# Sequence changes in a 70-residue minibinder against a winged helix-turn-helix regulator

The site considered here poses a mixed chemical problem. It is largely nonpolar, built from leucine, alanine and aromatic side chains on helices, but acidic and basic groups are scattered among them. A binder must cover the greasy surface without stranding charges or leaving polar groups unpaired. The target is a winged helix-turn-helix transcriptional regulator, possibly one domain of it; proteins of this family typically bind DNA. Structures and outcomes alike were computed, not measured: the effect of each mutation was inferred from how a structure prediction model rated the interface.

Target sequence: MANLETAFEALGDPTRLAIFQRIATHPHSVGEIASHLPVSRPAVSQHLRVLKDAGLVADVRDGTRRVYEVKPEGIEALRRYLDQVWERNLKAFQAAADRKSREKGSSDDRSSGSPARKKVH

Starting binder sequence: FDIDALIIDVELLQLITAALSGKYKDKKEVISKLEEPLDRSKEIKYDSNSLYAKKIKQAEAFKKYLEENQ

Predicted starting complex, target first:
């Protein structure tokens, strides 16, 4: 079973995210990635191992070379996980933000009772 | 797939989740880190009623909340 929390955390590394983004446009070899990023070939290989273990990419043979491509099922699983985390965080923050906005916007509420003083806007 | 939207989704969620868990002690750092992916999101076309649109609106609201509560 892919560890989706680990996959999400793995994409928190800026270099690894950049590698993933390139592979998502089309399959890449280690050499192709290293030629476009300021990352050594051994470092690229280690980042790819992390992405592969997380279920986000797979390597395939393209003739005599090995290329890495995104795994569609891994991408979809990641999207579902992201939606769940967003939903949880958004609900919590939205409630706090709405309360804060309401407190600011309604601090000048109607006076208790109905004295003759009404503000007209 | 809109891969640019997915990347922005991941970036924003990483930042917000880390901030909510107390990883960042300086709110200015979080505010600064949110600016670039939010700016990139403006170049992506999406349905204003989509879940993605809600995520962007809430990330912007979160950034504004941090700015107002420094």
């Amino acid at each position: 079973m892919a560890n989706l929390e680990t996959a999400f955390e793995a994409l928190g590394d800026p270099t690894r995210l950049a590698i993933f983004q390139r592979i998502a446009t089309h399959p890449h070899s280690v050499g192709e990635i290293a030629s476009h990023l300021p990352v050594s070939r051994p470092a690229v290989s280690q980042h790819l191992r992390v992405l592969k273990d997380a279920g986000l990419v797979a390597d395939v043979r393209d003739g005599t070379r090995r290329v890495y491509e995104v795994k569609p099922e891994g991408i979809e699983a990641l999207r579902r996980y992201l939606d769940q985390v967003w939903e949880r965080n958004l609900k919590a923050f939205q409630a706090a933000a709405d309360r804060k906005s309401r407190e600011k916007g309604s601090s000048d509420d109607r006076s208790s009772g109905s004295p003759a003083r009404k503000k007209v806007h | 797939f809109d891969i640019d939207a997915l990347i922005i989704d991941v970036e924003l969620l990483q930042l917000i989740t880390a901030a909510l868990s107390g990883k960042y002690k300086d709110k200015k750092e979080v505010i600064s880190k949110l600016e670039e992916p939010l700016d990139r999101s403006k170049e992506i076309k999406y349905d204003s009623n989509s879940l993605y649109a809600k995520k962007i609106k809430q990330a912007e609201a979160f950034k504004k909340y941090l700015e107002e509560n420094q």

On the target, one helical stretch supplies Phe8, Leu11, Leu17, Phe20 and Gln21, and another runs from Ile75 to Lys100, including Leu82, Asp83, Trp86, Asn89 and Phe93. The binder addresses them mainly with its helices 1 and 3. Each design below was made from the working design, meaning the best found up to that point, and was compared with it.

## 1. E68Q

Glu68 lies near the end of binder helix 3 and had no steady contact with the target. The mutation replaced its negative charge with a neutral amide of similar size.

Carrying E68Q, the binder was predicted to form an interaction that about matched that of the starting design, which was kept. Gln68 also touched nothing steadily, so the charge probably matters little here.

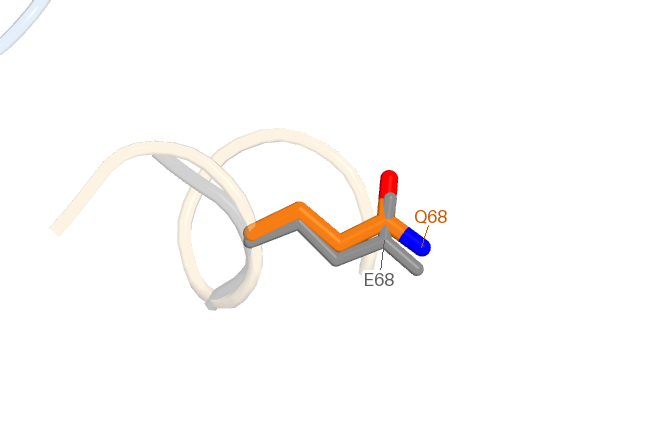
E68Q, with the old side chain in gray and the new one in orange; no target residue (blue elsewhere) is close enough to be drawn. Dashes in these pictures mark polar contacts in a single prediction; a bond that most other predictions lack is treated as absent in the text.

## 2. Q14E/K55Q

Gln14, on helix 1, hydrogen-bonded to the backbone of target Phe8 and packed on Phe8 and Gly12. Lys55, on helix 3, formed a salt bridge with target Asp83 and lay against Trp86. The design made the first residue acidic and the second neutral.

Logged Q14E/K55Q. Predicted affinity for the target: worsened. The working design stood. The model gave no reliable placement for this complex, so its new contacts cannot be read. Losing the positive partner of Asp83 is a plausible cost, but the two mutations were not separated.

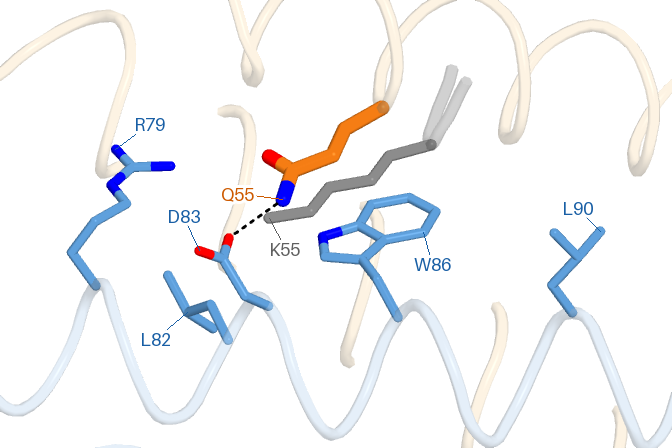
K55Q, shown with target residues Arg79, Leu82, Asp83, Trp86 and Leu90.

## 3. L6F

Leu6, on helix 1, packed only on the target's Arg79. The mutation put an aromatic ring in its place.

With L6F, the overall complex seemed far more tightly bound in the prediction, and the mutation was carried forward. Phe6 packed on Phe20, Ile75, Leu78 and Leu82, linking both helical stretches of the target. Binder Ile3 also gained contacts with Phe20 and Gln21, while a hydrogen bond from Asn69 to Lys100 was lost. The likely reason is that the larger nonpolar ring covers more of the nonpolar surface.

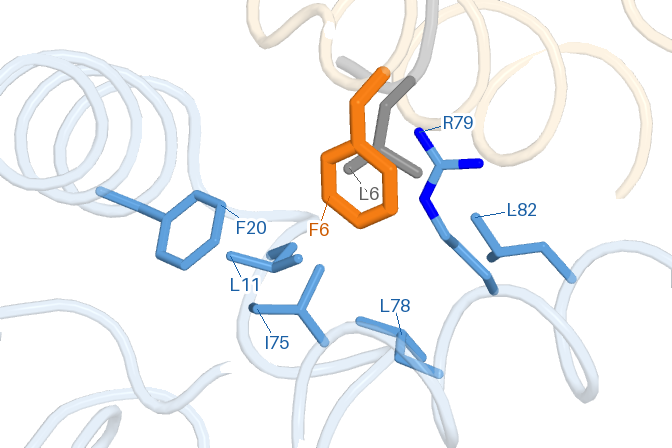
L6F, shown with target residues Leu11, Phe20, Ile75, Leu78, Arg79 and Leu82.

## 4. I16Q/Q58Y

Ile16, on helix 1, packed on target Trp86 and Asn89. Gln58, on helix 3, packed on Trp86 and Leu90. The design made the first position polar and the second aromatic.

Carrying I16Q/Q58Y, the binder was predicted to form a weaker interaction than the working design, which was retained. Tyr58 gained contacts with Asn89 and Phe93 and a hydrogen bond to the backbone of Asn89, but Gln16 made only slight contact with Trp86 and Asn89. Binder Asp9 and Leu12 also lost their contacts with Trp86. A polar amide probably suits the face of Trp86 less well than isoleucine, though the pair leaves this unproven.

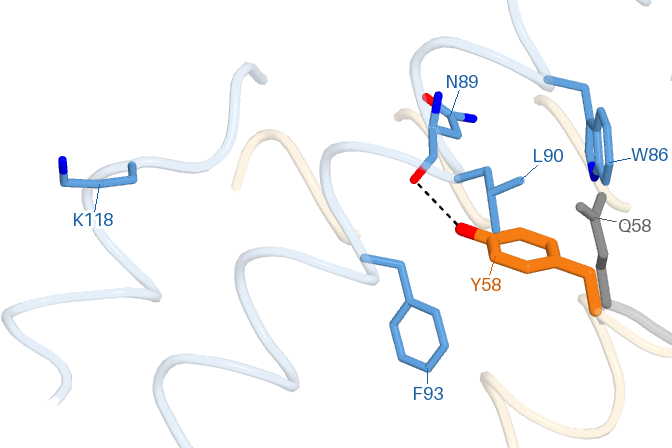
Q58Y, shown with target residues Trp86, Asn89, Leu90, Phe93 and Lys118.

## 5. L20F

Leu20, toward the end of helix 1, packed on target Asn89. The mutation exchanged it for the bulkier phenylalanine.

Logged L20F. Affinity for the target, as predicted: worsened. The working design was unchanged. Phe20 of the binder kept Asn89 and added Phe93, yet Tyr65 lost Ala97 and Asn69 lost Lys100. The extra bulk may have disturbed these neighbors.

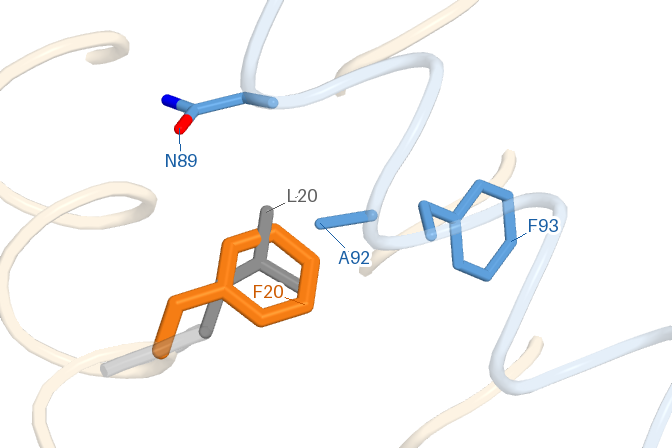
L20F, shown with target residues Asn89, Ala92 and Phe93.

## 6. Q14H/Y65F

Gln14 again held the backbone of Phe8 and packed on Phe8 and Gly12. Tyr65, on helix 3, packed on target Phe93, Ala97 and Lys100. The design introduced an imidazole at the first position and removed a hydroxyl at the second.

With Q14H/Y65F, the overall complex seemed more tightly bound by prediction, and both mutations joined L6F in the working design. His14 and Phe65 reproduced the contacts of the residues they replaced; the only listed gain was Val10 packing on Leu17. Dropping a hydroxyl beside Phe93 and Ala97 may have helped, but the contacts do not settle which mutation mattered.

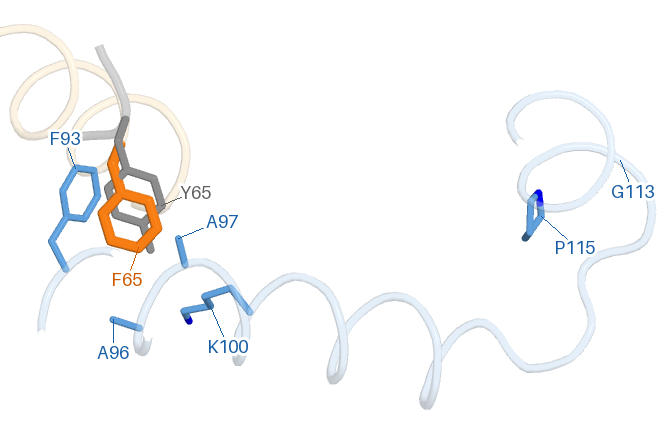
Y65F, shown with target residues Phe93, Ala96, Ala97, Lys100, Gly113 and Pro115.

## 7. F65M

Phe65 packed on target Phe93, Ala97 and Lys100. The mutation kept the position nonpolar but replaced the ring with a flexible thioether chain.

Carrying F65M, the binder was predicted to form a weaker interaction than the working design, which stayed in place. Met65 retained only Phe93. An aromatic ring seems the better cover for this patch.

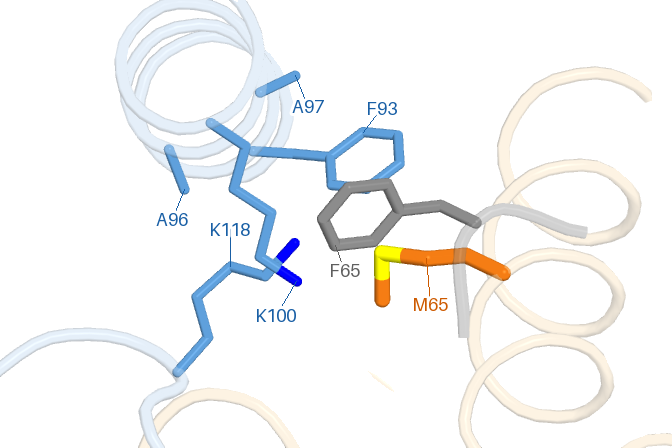
F65M, shown with target residues Phe93, Ala96, Ala97, Lys100 and Lys118.

## 8. I7M/A59F

Ile7, on helix 1, packed on target Leu17 and Gln21. Ala59, on helix 3, made only marginal contact with Trp86. Both positions received longer or larger nonpolar side chains.

Logged I7M/A59F. Predicted affinity for the target: much worsened. Neither mutation was kept. Met7 added Phe20 to its contacts and Phe59 packed on Trp86, but hydrogen bonds from Asp4 to Gln21 and from Asp9 to Trp86 disappeared. The added bulk may have shifted the helices, although the fault cannot be assigned to either mutation.

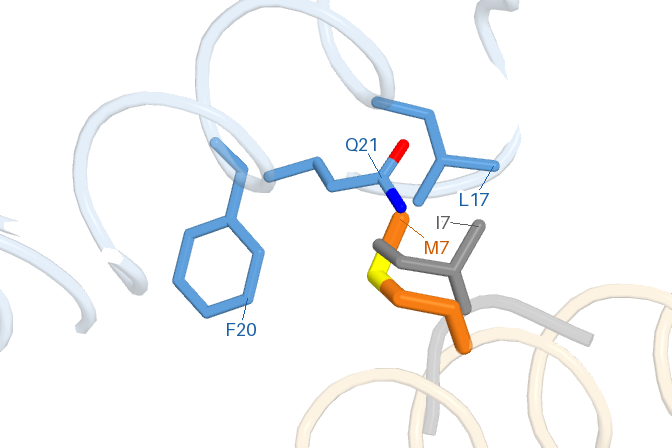
I7M, shown with target residues Leu17, Phe20 and Gln21.

## 9. F6I

Phe6 packed on target Leu11, Phe20, Leu78, Arg79 and Leu82. The mutation substituted a smaller, nonaromatic side chain.

With F6I, the overall complex seemed far more loosely bound in the model, so Phe6 was retained. Ile6 only grazed Ile75, Leu78 and Leu82, and Asp4 lost its hydrogen bond to Gln21. Isoleucine is nonpolar too, so the size of the ring is the probable difference.

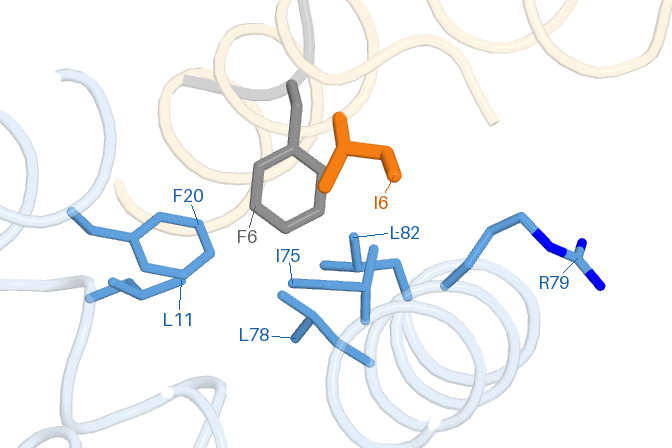
F6I, shown with target residues Leu11, Phe20, Ile75, Leu78, Arg79 and Leu82.

## 10. A59D

Ala59 sat at the margin of target Trp86. The mutation gave it a larger, negatively charged side chain.

Carrying A59D, the binder was predicted to form a far weaker interaction than the working design, and alanine was kept. Asp59 made only slight contact with Leu90, while Asp9 lost its hydrogen bond to Trp86 and Gln58 its packing there. Limited room is a possible reason, and would also fit the poor result of the design containing A59F.

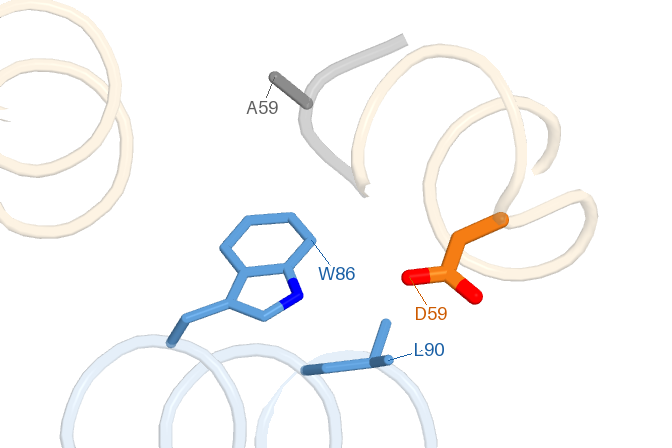
A59D, shown with target residues Trp86 and Leu90.

## 11. I7N/F62I

Ile7 packed on target Leu17 and Gln21, and Phe62, on helix 3, packed on Phe93. The design made the first position polar and removed the aromatic ring from the second.

Logged I7N/F62I. Affinity for the target, in the prediction: much worsened. The working design held. Asn7 kept both contacts and added a hydrogen bond to Gln21, and Ile62 still packed on Phe93. The contact list therefore explains little; a polar group against Leu17 is one possible cost, but the mutations were not tested apart.

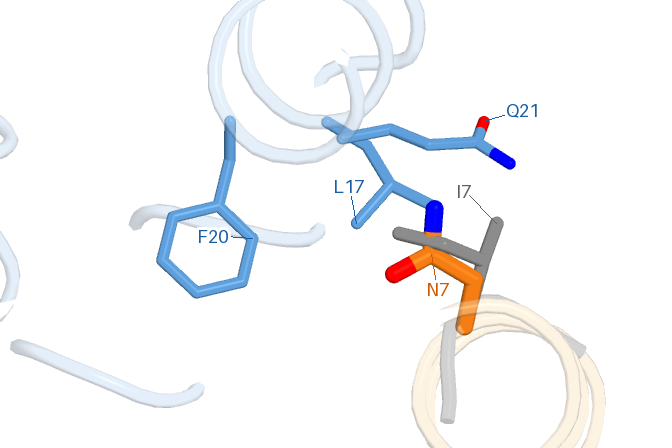
I7N, shown with target residues Leu17, Phe20 and Gln21.

## 12. Y52D

Tyr52, on helix 3, had no steady contact with the target. The mutation made it small and acidic.

With Y52D, the overall complex seemed about as tightly bound, according to the model, and the working design was not replaced. Asp52 also made no steady contact, which probably explains the small effect.

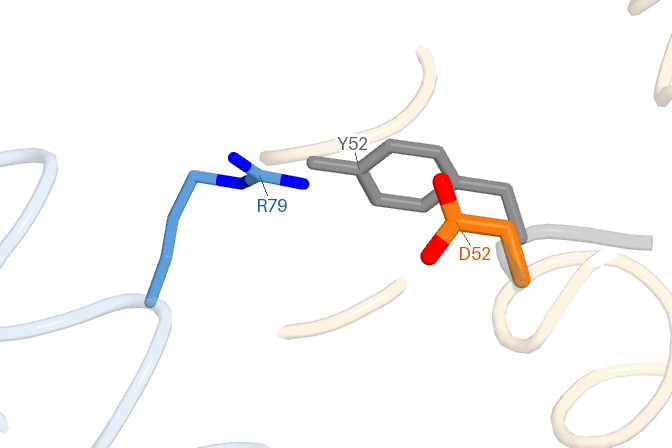
Y52D, shown with target residue Arg79.

## 13. Y52F/K55R

Tyr52 was still free of the target, while Lys55 paired with Asp83 and packed on Trp86. The design removed a hydroxyl from the first and exchanged one positive side chain for another at the second.

Carrying Y52F/K55R, the binder was predicted to form an interaction roughly matching that of the working design, which was kept. Arg55 preserved both the salt bridge and the Trp86 contact, as expected from its like charge, and Phe52 touched nothing steadily.

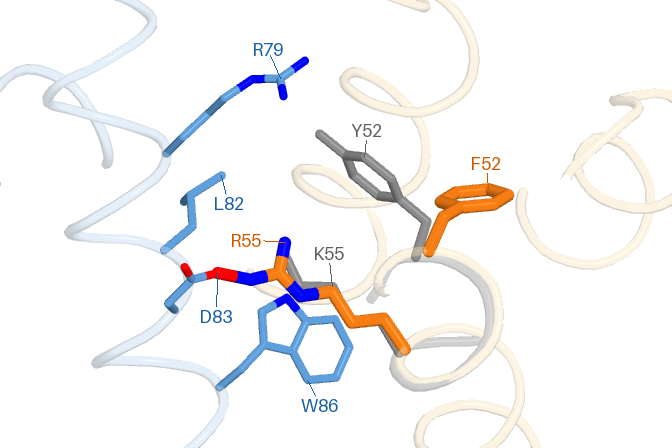
Y52F/K55R, shown with target residues Arg79, Leu82, Asp83 and Trp86.

## 14. L20A

Leu20 packed on target Asn89 and Ala92. The mutation cut it back to a methyl group.

Logged L20A. Predicted affinity for the target: worsened. Leucine was retained. Ala20 had no steady contact, and Ile16 lost Asn89. The shorter side chain probably leaves this surface uncovered.

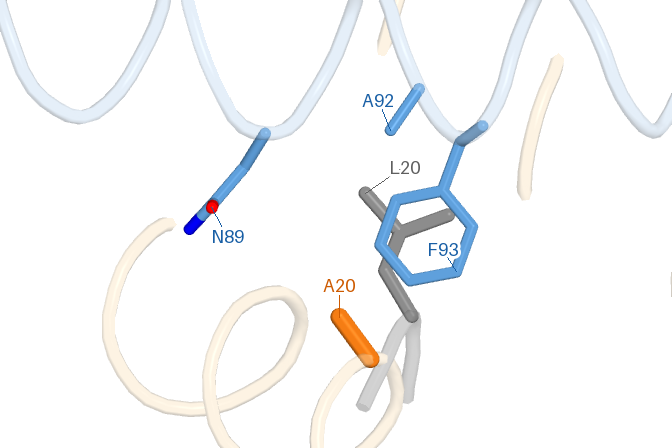
L20A, shown with target residues Asn89, Ala92 and Phe93.

## 15. I3V/Q58Y

Ile3, on helix 1, packed on target Phe20, Gln21 and Ala24; Gln58 packed on Trp86 and Leu90. The design shortened the first and made the second aromatic.

With I3V/Q58Y, the overall complex seemed about equally tightly bound by prediction, and neither mutation was adopted. Val3 lost Phe20, whereas Tyr58 gained Asn89 and Phe93 plus a hydrogen bond to the Asn89 backbone. These changes may offset each other, but that was not isolated.

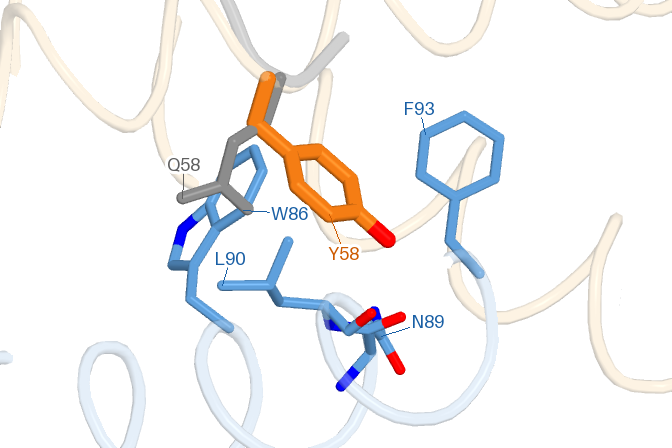
Q58Y, shown with target residues Trp86, Asn89, Leu90 and Phe93.

## 16. A5E

Ala5, on helix 1, had no steady contact with the target. The mutation introduced a negative charge.

Carrying A5E, the binder was predicted to form a stronger interaction than the working design, and the mutation was carried forward with L6F, Q14H and Y65F. Glu5 itself touched nothing steadily, and Asp4 lost its hydrogen bond to Gln21. The contacts do not explain the gain.

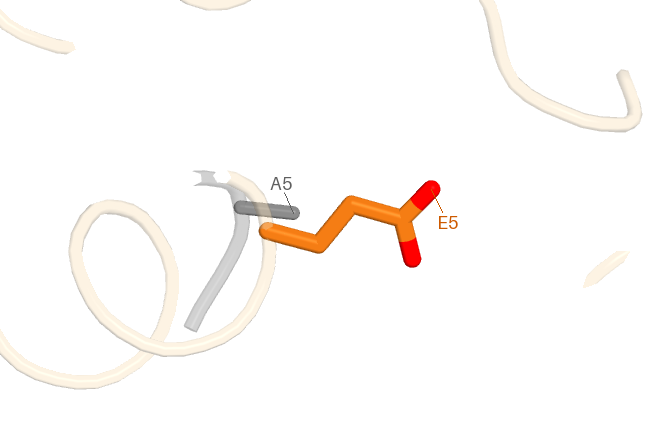
A5E; no target residue is close enough to be drawn.

## 17. K55R

Lys55 paired with target Asp83 and packed on Trp86. The mutation was now tested alone, in the presence of Glu5.

Logged K55R. Affinity for the target, as modelled: worsened. Lysine was kept. Arg55 held Asp83 and Trp86 and added a salt bridge with Glu87, while Val10 lost Leu17. The extra ionic contact did not bring a predicted gain, and the contacts give no clear reason.

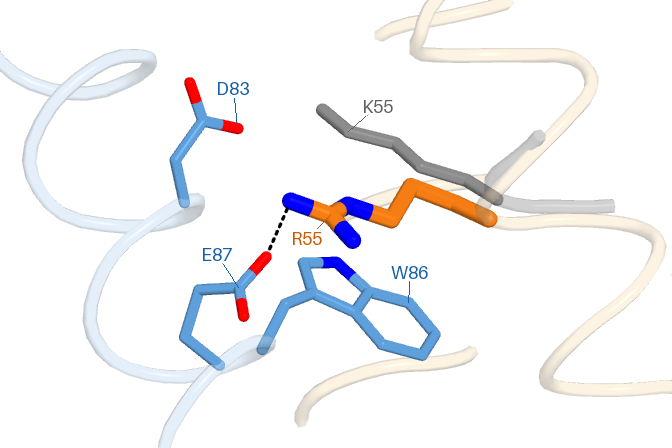
K55R, shown with target residues Asp83, Trp86 and Glu87.

The best design overall therefore carried A5E/L6F/Q14H/Y65F and was predicted to bind far better than the starting design.

Final binder sequence: FDIDEFIIDVELLHLITAALSGKYKDKKEVISKLEEPLDRSKEIKYDSNSLYAKKIKQAEAFKKFLEENQ

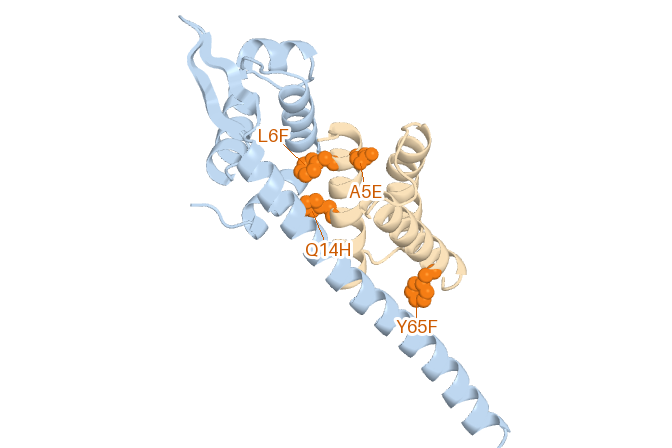
The whole final complex, with the target in pale blue, the binder in pale orange and the side chains that differ from the start as orange spheres.

## What this target wants from a binder

The predictions favor a large aromatic side chain at binder position 6, where phenylalanine spans Phe20, Leu78 and Leu82 of the target; leucine and isoleucine both fared far worse. Position 20 favors leucine, since both a larger and a smaller nonpolar residue were predicted to weaken binding. Position 65 favors phenylalanine over methionine against Phe93 and Ala97; its advantage over tyrosine is less certain, because that change came with Q14H.

Position 55 favors a positive charge facing Asp83, with lysine the safer choice, as arginine gave one equal and one worse result. At position 14, a neutral side chain that can hydrogen-bond to the Phe8 backbone, histidine or glutamine, looks suitable. Position 58 appears to accept glutamine or tyrosine. Positions 52 and 68, away from the target, tolerated change, while glutamate at position 5 helped for reasons the contacts do not show.

What to avoid, on these predictions, is enlarging alanine 59 beside Trp86, most clearly with aspartate. Replacing isoleucine at positions 7 or 16, or phenylalanine at 62, also looks risky, but those changes were tried only in pairs.